The site on the bacterial ribosome-associated translation inhibitor RaiA posed a problem of mixed chemistry. Its strands presented backbone groups, threonines and histidines beside hydrophobic isoleucines, with charged residues nearby. A binder had to cover the nonpolar surface while finding partners for the polar groups it buried.

Target sequence: MMTHAITGKNIDLGPTFHQYIETELIKLKEKYHLKDIDAHVIFEKAPHHKFHMHIIFPINKTHILKAHSEHSEAYQSAHDAFTQMGRNIQRYKRRLHDHHKHHDNHKFPRKDQTLSA

Starting antibody Fv: VH: DVQLQESGPSLVKPSQTLSLTCSVTGDPEAIDAVSWIRKFPGNRLEYMGYVIDDDLTFYNPSLKSRISITRDTSKNQYYLDLNSVTTEDTATYYCANIFLTYWGQGTLVTVSA VL: DIVLTQSPATLSVTPGNSVSLSCRASQSISSQLHWYQQKSHESPRLLIKAASTLLSGIPSRFSGSGSGTDFTLSINSVETEDFGMYFCQQSYISPYTFGGGTKLEIK

In silico complex, binder last:
Amino acid sequence: MMTHAITGKNIDLGPTFHQYIETELIKLKEKYHLKDIDAHVIFEKAPHHKFHMHIIFPINKTHILKAHSEHSEAYQSAHDAFTQMGRNIQRYKRRLHDHHKHHDNHKFPRKDQTLSA
Amino acid sequence: DVQLQESGPSLVKPSQTLSLTCSVTGDPEAIDAVSWIRKFPGNRLEYMGYVIDDDLTFYNPSLKSRISITRDTSKNQYYLDLNSVTTEDTATYYCANIFLTYWGQGTLVTVSA
Amino acid sequence: DIVLTQSPATLSVTPGNSVSLSCRASQSISSQLHWYQQKSHESPRLLIKAASTLLSGIPSRFSGSGSGTDFTLSINSVETEDFGMYFCQQSYISPYTFGGGTKLEIK
Repeated sequence: MMTHAITGKNIDLGPTFHQYIETELIKLKEKYHLKDIDAHVIFEKAPHHKFHMHIIFPINKTHILKAHSEHSEAYQSAHDAFTQMGRNIQRYKRRLHDHHKHHDNHKFPRKDQTLSA
Repeated sequence: DVQLQESGPSLVKPSQTLSLTCSVTGDPEAIDAVSWIRKFPGNRLEYMGYVIDDDLTFYNPSLKSRISITRDTSKNQYYLDLNSVTTEDTATYYCANIFLTYWGQGTLVTVSA
Repeated sequence: DIVLTQSPATLSVTPGNSVSLSCRASQSISSQLHWYQQKSHESPRLLIKAASTLLSGIPSRFSGSGSGTDFTLSINSVETEDFGMYFCQQSYISPYTFGGGTKLEIK
């Protein structure tokens, strides 16, 4: 099941761009085999031809994943934000896998390190 | 568990600014953003807007020139300011998380001369 | 703005009977329709998210269905604690909007 809340700030989201956001959320759900997703997506037109996208993604009842992007082109900003969210979901799922296996390494990995399985 | 609670005056005069505080306790990390919603006499609900962690806001266009939503993360408090109120702003005001799963108790604000 | 029209405005029912509440959107909102209960002197409580997903802790006599523009909240075998107001709300696009509500009252 997919729940989403979509906000346009300083911009009117046309039906094509709205559908793009919905499609990207479905891709995340399918790629990472998520049973349910809740997502809040905020797309903002900022001064100087900047577009920001914020994605707030509660992955479960106690943990919220966040992504943010900025780009001079709207679709690239959206693409970048969803790419970052995909990385964040992957990183979270790897941490759950490592905690379940109890590798004696309880440190959270730094951003530039990959979790060992 | 997360708890949200609204506080502020129950009576405001026309043309003044209505100012309310939402205090978040329990597990404030379980919410990311605070929304404000109001319920008018006659059971009409209006979504007013929200603020998230980066102080990014959204305001309902019907209120955009009059509304300000801010936060103080060191206090786990969120604030609503509504300028230039009229009697039509009399309502019960709620704060909630962005997905509207956790709600405060609500506070009735009456705008009257 | 997306208008949500709820019907009926008032529904009188004897406990034990089943009811259905309607919410119709002025345009397609996919499945992004949520149902709330509000009893007297209480805050709204989310019952159903995304048309049909029952929240944890909500009795199984509540169910939701629909997509696009037409949505239904069903209560099988109404209990006395179920009386109050019911609102639908859409999150498909900002500004998010609520329906006008259905009052469920004892017959």

Numbering ran sequentially along each chain rather than by an antibody scheme. All structures and outcomes here were computed, and none was measured.

## Mutant 1

Adding heavy-chain F58Y and light-chain S91N to the starting design resulted in a predicted loss of binding. Heavy-chain Y58 lay against target T7 as phenylalanine had. Light-chain N91, in CDR-L3, still touched target A5 but lost serine's hydrogen bonds to the backbone of H4 and I6, making it the likelier cause.

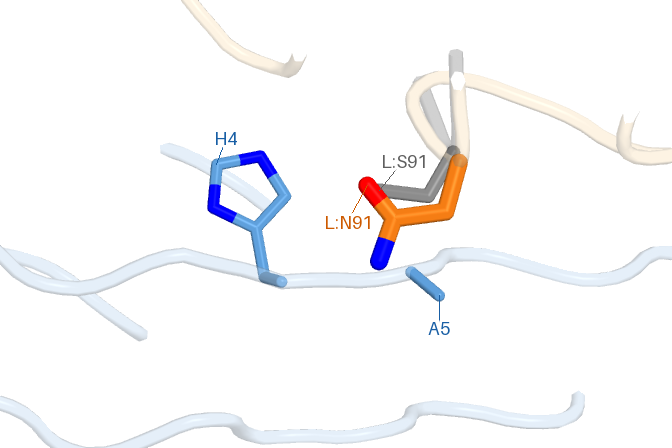
Light-chain S91N, with the old side chain gray, the new one orange, and target H4 and A5 blue. The close-ups each come from a single predicted structure, whose polar contacts are dashed; some don't hold up in repeat predictions, and the text doesn't count them.

## Mutant 2

For heavy-chain I31V and T57D, the computed change in binding was a decrease. V31 gave up a marginal contact with target I64. D57 turned a hydrogen bond with target K9 into a salt bridge, but neighboring heavy-chain L56 lost its packing on that lysine. The new charge pair apparently did not offset the losses here and elsewhere.

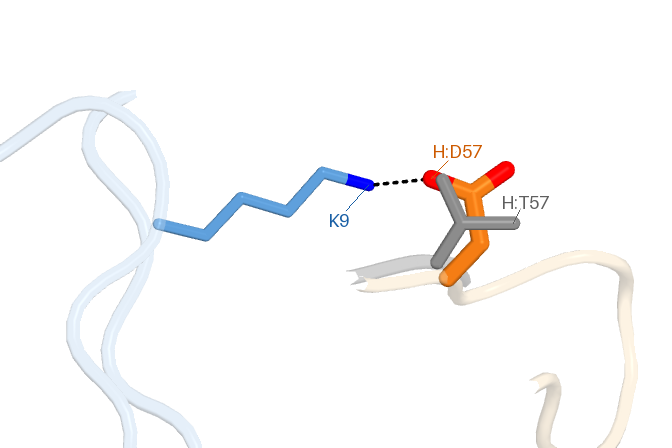
Heavy-chain T57D beside target K9.

## Mutant 3

Relative to the best design so far, heavy-chain L56D with light-chain Y96D greatly weakened the predicted association. L56 had covered target K9, I42 and H54, while Y96 had packed against target A5, I6 and H40 and hydrogen-bonded to T7 and H40. No reliable pose emerged. Short, charged aspartates probably could not replace that nonpolar surface.

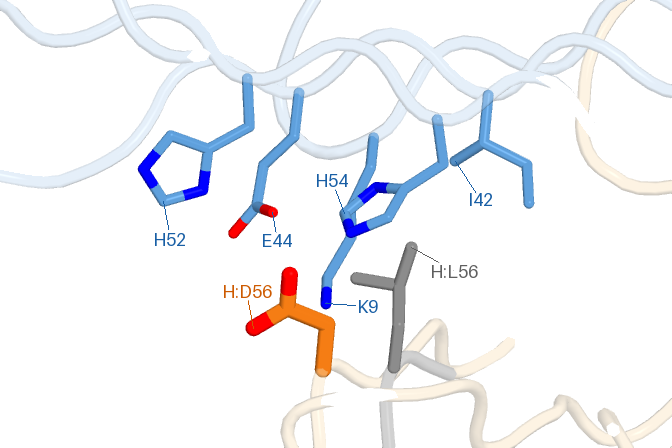
Heavy-chain L56D with target K9, I42, E44, H52 and H54.

## Mutant 4

Built into the best design so far, heavy-chain Y50F and light-chain S94R loosened modelled binding severely, leaving the pose uncertain. Phenylalanine lacked the hydroxyl that had bonded to target T7 and H40. Arginine may also have crowded CDR-L3 where serine had sat close against target I6, T7 and G8.

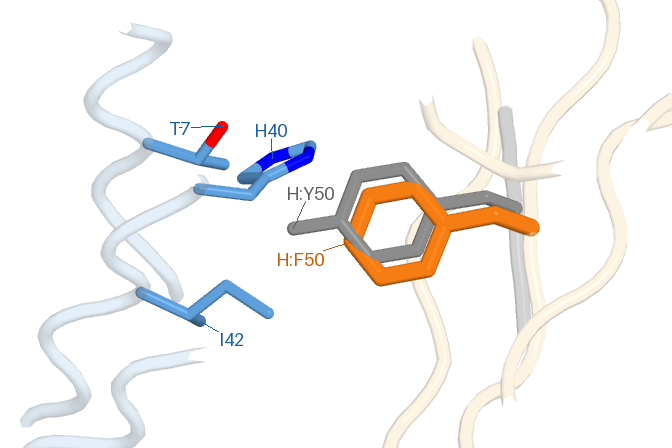
Heavy-chain Y50F near target T7, H40 and I42.

## Mutant 5

Taken together, heavy-chain I52L and light-chain K49G appeared to disfavor predicted binding strongly. I52 had rested on target I42 and I56, and framework K49 had formed a salt bridge with target D38. Glycine removed that charge and leucine changed the branching, but without a dependable pose either explanation remained open.

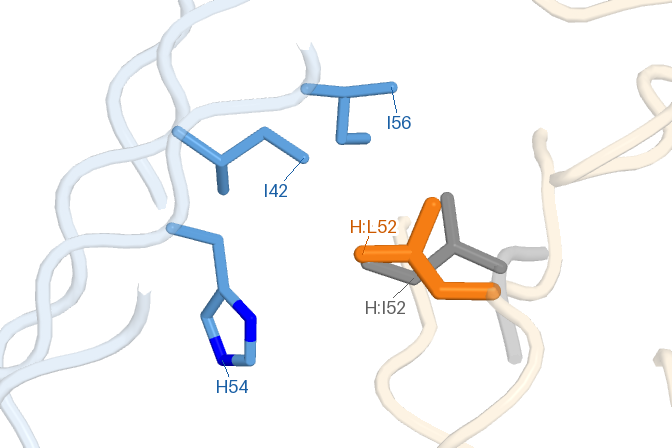
Heavy-chain I52L with target I42, H54 and I56.

## Mutant 6

The binder with heavy-chain D32Y and light-chain Q32Y was expected to bind far less avidly than the best design so far. The heavy-chain tyrosine packed against target I56, P58 and I64 but forfeited the K66 salt bridge. The light-chain tyrosine bonded to target H4 and E22, replacing glutamine's bonds to the M2 and H4 backbone. The original polar pairings seemed worth more than the added aromatic contact.

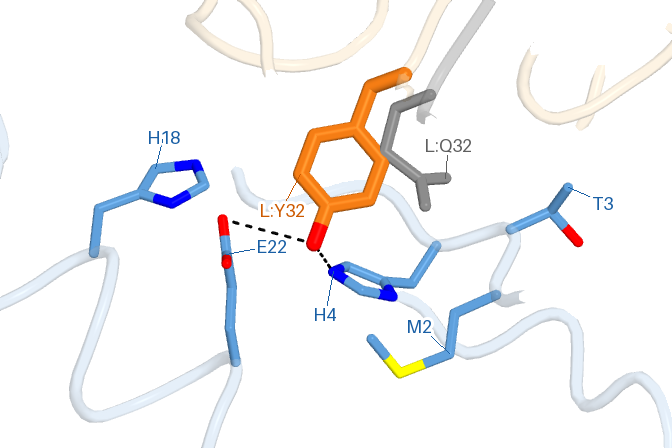
Light-chain Q32Y among target M2, T3, H4, H18 and E22.

## Mutant 7

Taking on heavy-chain Y50L and D53E cost the design predicted affinity. E53 kept the salt bridge to target K66. L50 only grazed target H40 and I42, without tyrosine's hydrogen bonds, and light-chain S94 lost its backbone bond to target I6. Removing the tyrosine was the more plausible cause.

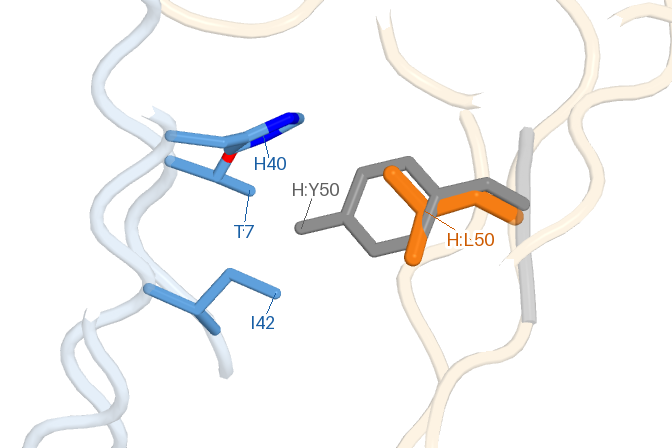
Heavy-chain Y50L with target T7, H40 and I42.

## Mutant 8

For light-chain T53Q and S56D, the computed change in binding was essentially none. Q53 made fuller contact with target M1, and D56 gained a salt bridge to target K61 where serine had no steady partner. Heavy-chain Y50 lost its packing on target T7. The CDR-L2 gains may have been too peripheral to matter, and neither mutation was kept.

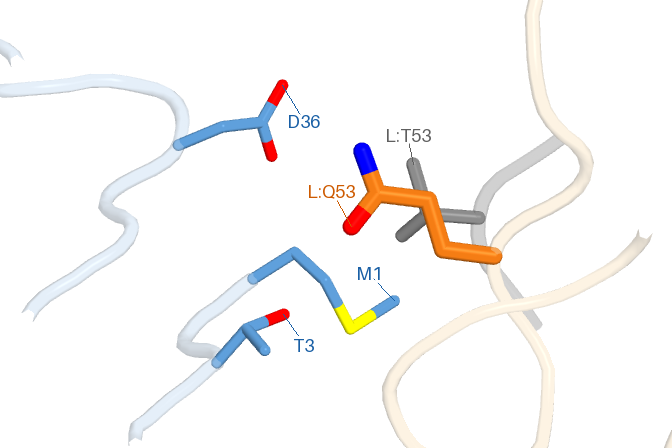
Light-chain T53Q near target M1, T3 and D36.

## Mutant 9

Compared with the best design so far, heavy-chain L56F and light-chain I93V weakened the modelled association sharply. F56 retained target I42 and H54 but lost K9. The shorter V93 merely brushed target I6, where isoleucine had also reached L13 and H18. The pose shifted and heavy-chain Y50 lost its hold on target H40, suggesting that hydrophobic shape mattered at one or both positions.

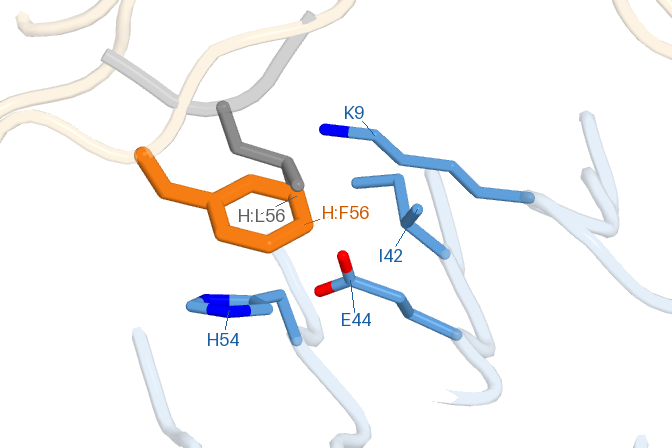
Heavy-chain L56F with target K9, I42, E44 and H54.

## Mutant 10

Introduced together, light-chain A50S and I93L loosened predicted binding. S50 exchanged packing on target M1 and T3 for a hydrogen bond to T3. L93 held only target L13, losing I6 and H18, and heavy-chain Y50 lost both hydrogen bonds. Like valine, leucine seemed a poorer fit than isoleucine, although neither was tested alone.

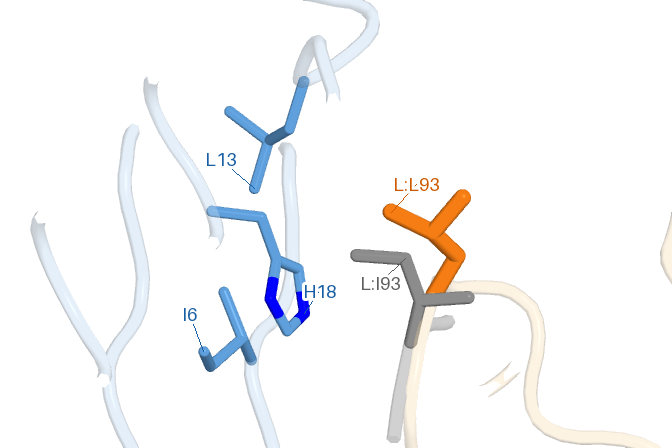
Light-chain I93L beside target I6, L13 and H18.

## Mutant 11

As a pair, light-chain K49Y and S52L appeared highly unfavorable to computed binding, and the complex could not be placed with confidence. S52 had only skimmed target M1, whereas K49 had paired with target D38. Loss of that positive charge, shared with mutant 5, was the simplest inference.

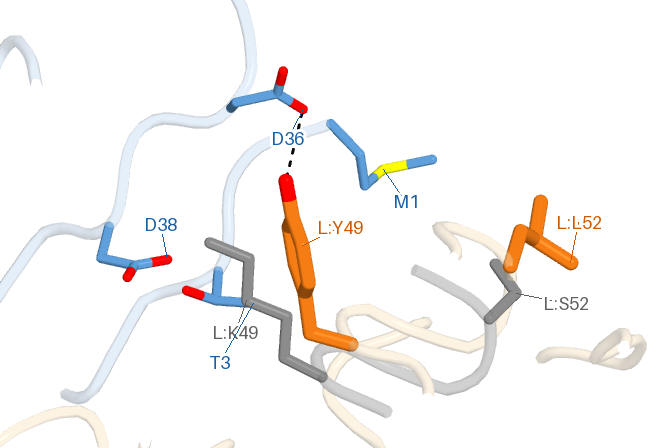
Light-chain K49Y and S52L with target M1, T3, D36 and D38.

## Mutant 12

With heavy-chain T57N and light-chain S94A, the binder was predicted to bind far more avidly than the best design so far, until then the starting sequence. N57 preserved the hydrogen bonds to target K9. A94 lost serine's bond to target G8 but kept the I6 backbone bond and T7 packing.

Elsewhere, light-chain K49 gained a salt bridge to target D36 and light-chain I93 reached target T7, while heavy-chain Y50 and L56 shed some packing. Alanine may have been easier to bury, but the contacts did not explain so large a gain. Both mutations were carried forward.

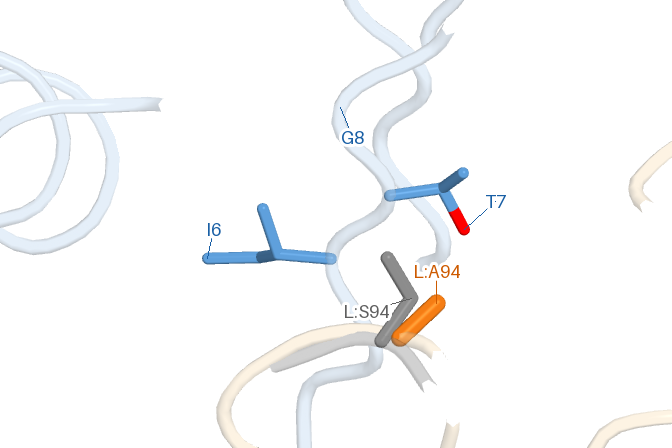
Light-chain S94A alongside target I6, T7 and G8.

## Mutant 13

When that design took on heavy-chain V34W and light-chain S91T, the result was an improvement in predicted binding. Unlike asparagine, T91 retained a hydroxyl and all of serine's contacts with target H4, A5 and I6. W34, like valine, had no stable contact with the target.

Heavy-chain F99 exchanged target H40 for T3 and H4, and heavy-chain I52 picked up target H40. Either mutation might have acted by repositioning neighboring side chains. Both were kept.

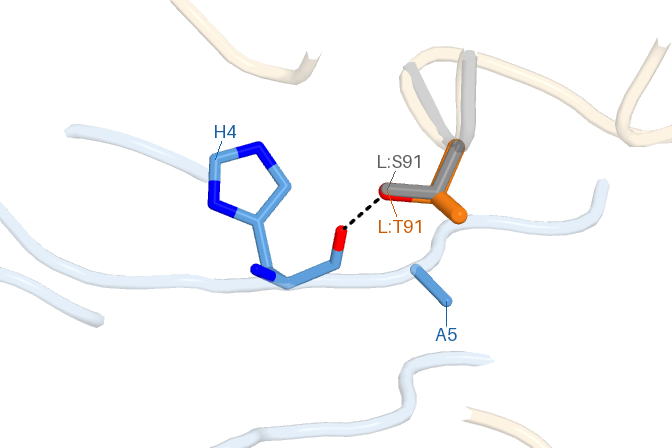
Light-chain S91T next to target H4 and A5.

## Mutant 14

For heavy-chain E29D and I31V, the computed change from the best design so far was negligible. Both positions traded backbone hydrogen bonds with target R110 for faint contact with I64, and light-chain Y96 gained a bond to target H40. The R110 bonds therefore looked dispensable. Neither mutation was retained.

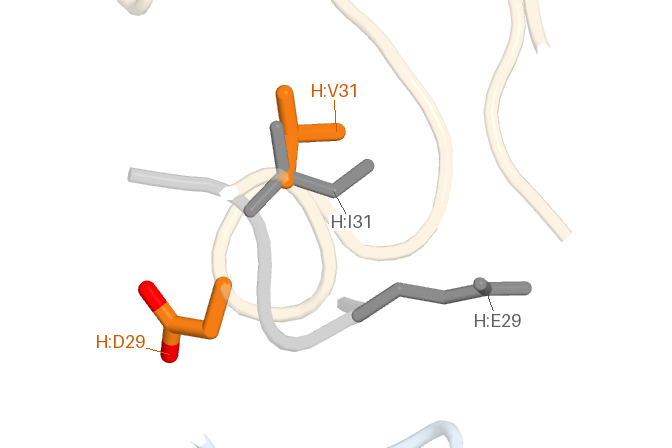
Heavy-chain E29D and I31V, with the old binder overlaid on the new pose and no target residue near enough to draw.

## Mutant 15

Against the best design so far, heavy-chain I98Q and light-chain A94W greatly weakened the predicted association. Q98 added a hydrogen bond to the existing packing on target H40. W94 still touched target T7 but lost the I6 backbone bond, and heavy-chain N57 lost its backbone bond to target K9. As with arginine in mutant 4, bulk at light-chain position 94 was a likely culprit.

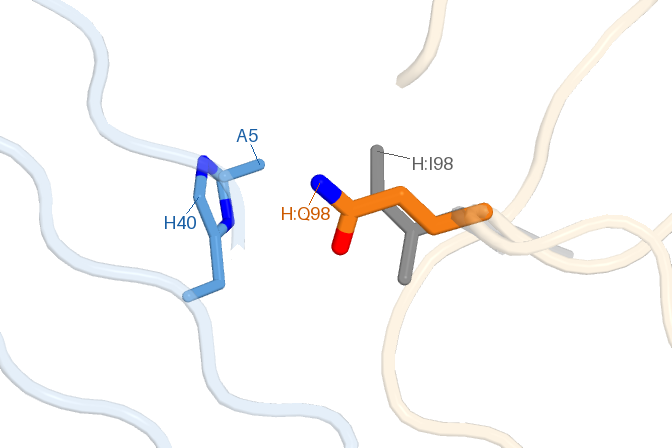
Heavy-chain I98Q near target A5 and H40.

## The resulting design

The best design overall was mutant 13, carrying heavy-chain V34W and T57N with light-chain S91T and S94A. Its interface was modelled confidently, and its predicted binding was far better than at the start.

Final sequence: VH: DVQLQESGPSLVKPSQTLSLTCSVTGDPEAIDAWSWIRKFPGNRLEYMGYVIDDDLNFYNPSLKSRISITRDTSKNQYYLDLNSVTTEDTATYYCANIFLTYWGQGTLVTVSA VL: DIVLTQSPATLSVTPGNSVSLSCRASQSISSQLHWYQQKSHESPRLLIKAASTLLSGIPSRFSGSGSGTDFTLSINSVETEDFGMYFCQQTYIAPYTFGGGTKLEIK

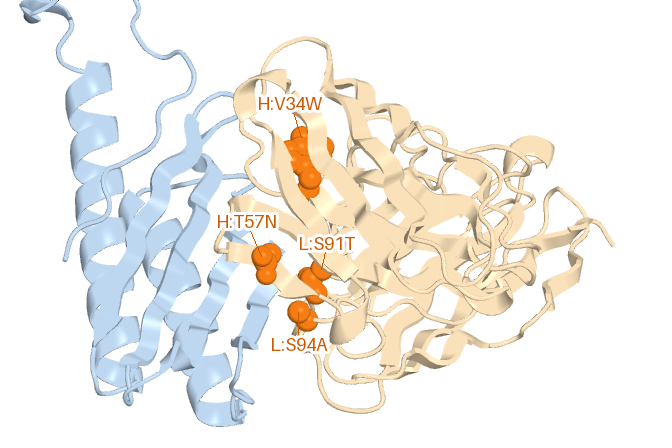
The whole final complex, with the target pale blue, the binder pale orange and the side chains changed from the start as orange spheres.

The predictions favored a CDR-L3 hydrogen-bonded to the target backbone at H4 and I6. On the light chain, that meant a small hydroxyl-bearing residue at 91, isoleucine at 93 against target I6 and L13, a small residue such as alanine at 94, and tyrosine at 96. Light-chain Q32 added backbone bonds to the target, and light-chain K49 supplied a positive charge for target D38.

On the heavy chain, they favored tyrosine at 50 for target T7 and H40, aliphatic I52 and L56 over the hydrophobic patch, and a neutral polar residue at 57 for target K9. Heavy-chain W34 was accommodated without steady target contact, and heavy-chain F99 packed broadly but was never varied.

Because mutations came in pairs, each preference remained an inference. The predictions argued against bulk at light-chain 94, reshaping the fitted aliphatic residues, removing the tyrosine hydroxyls or the light-chain K49 charge, and giving up backbone hydrogen bonds for new side-chain contacts.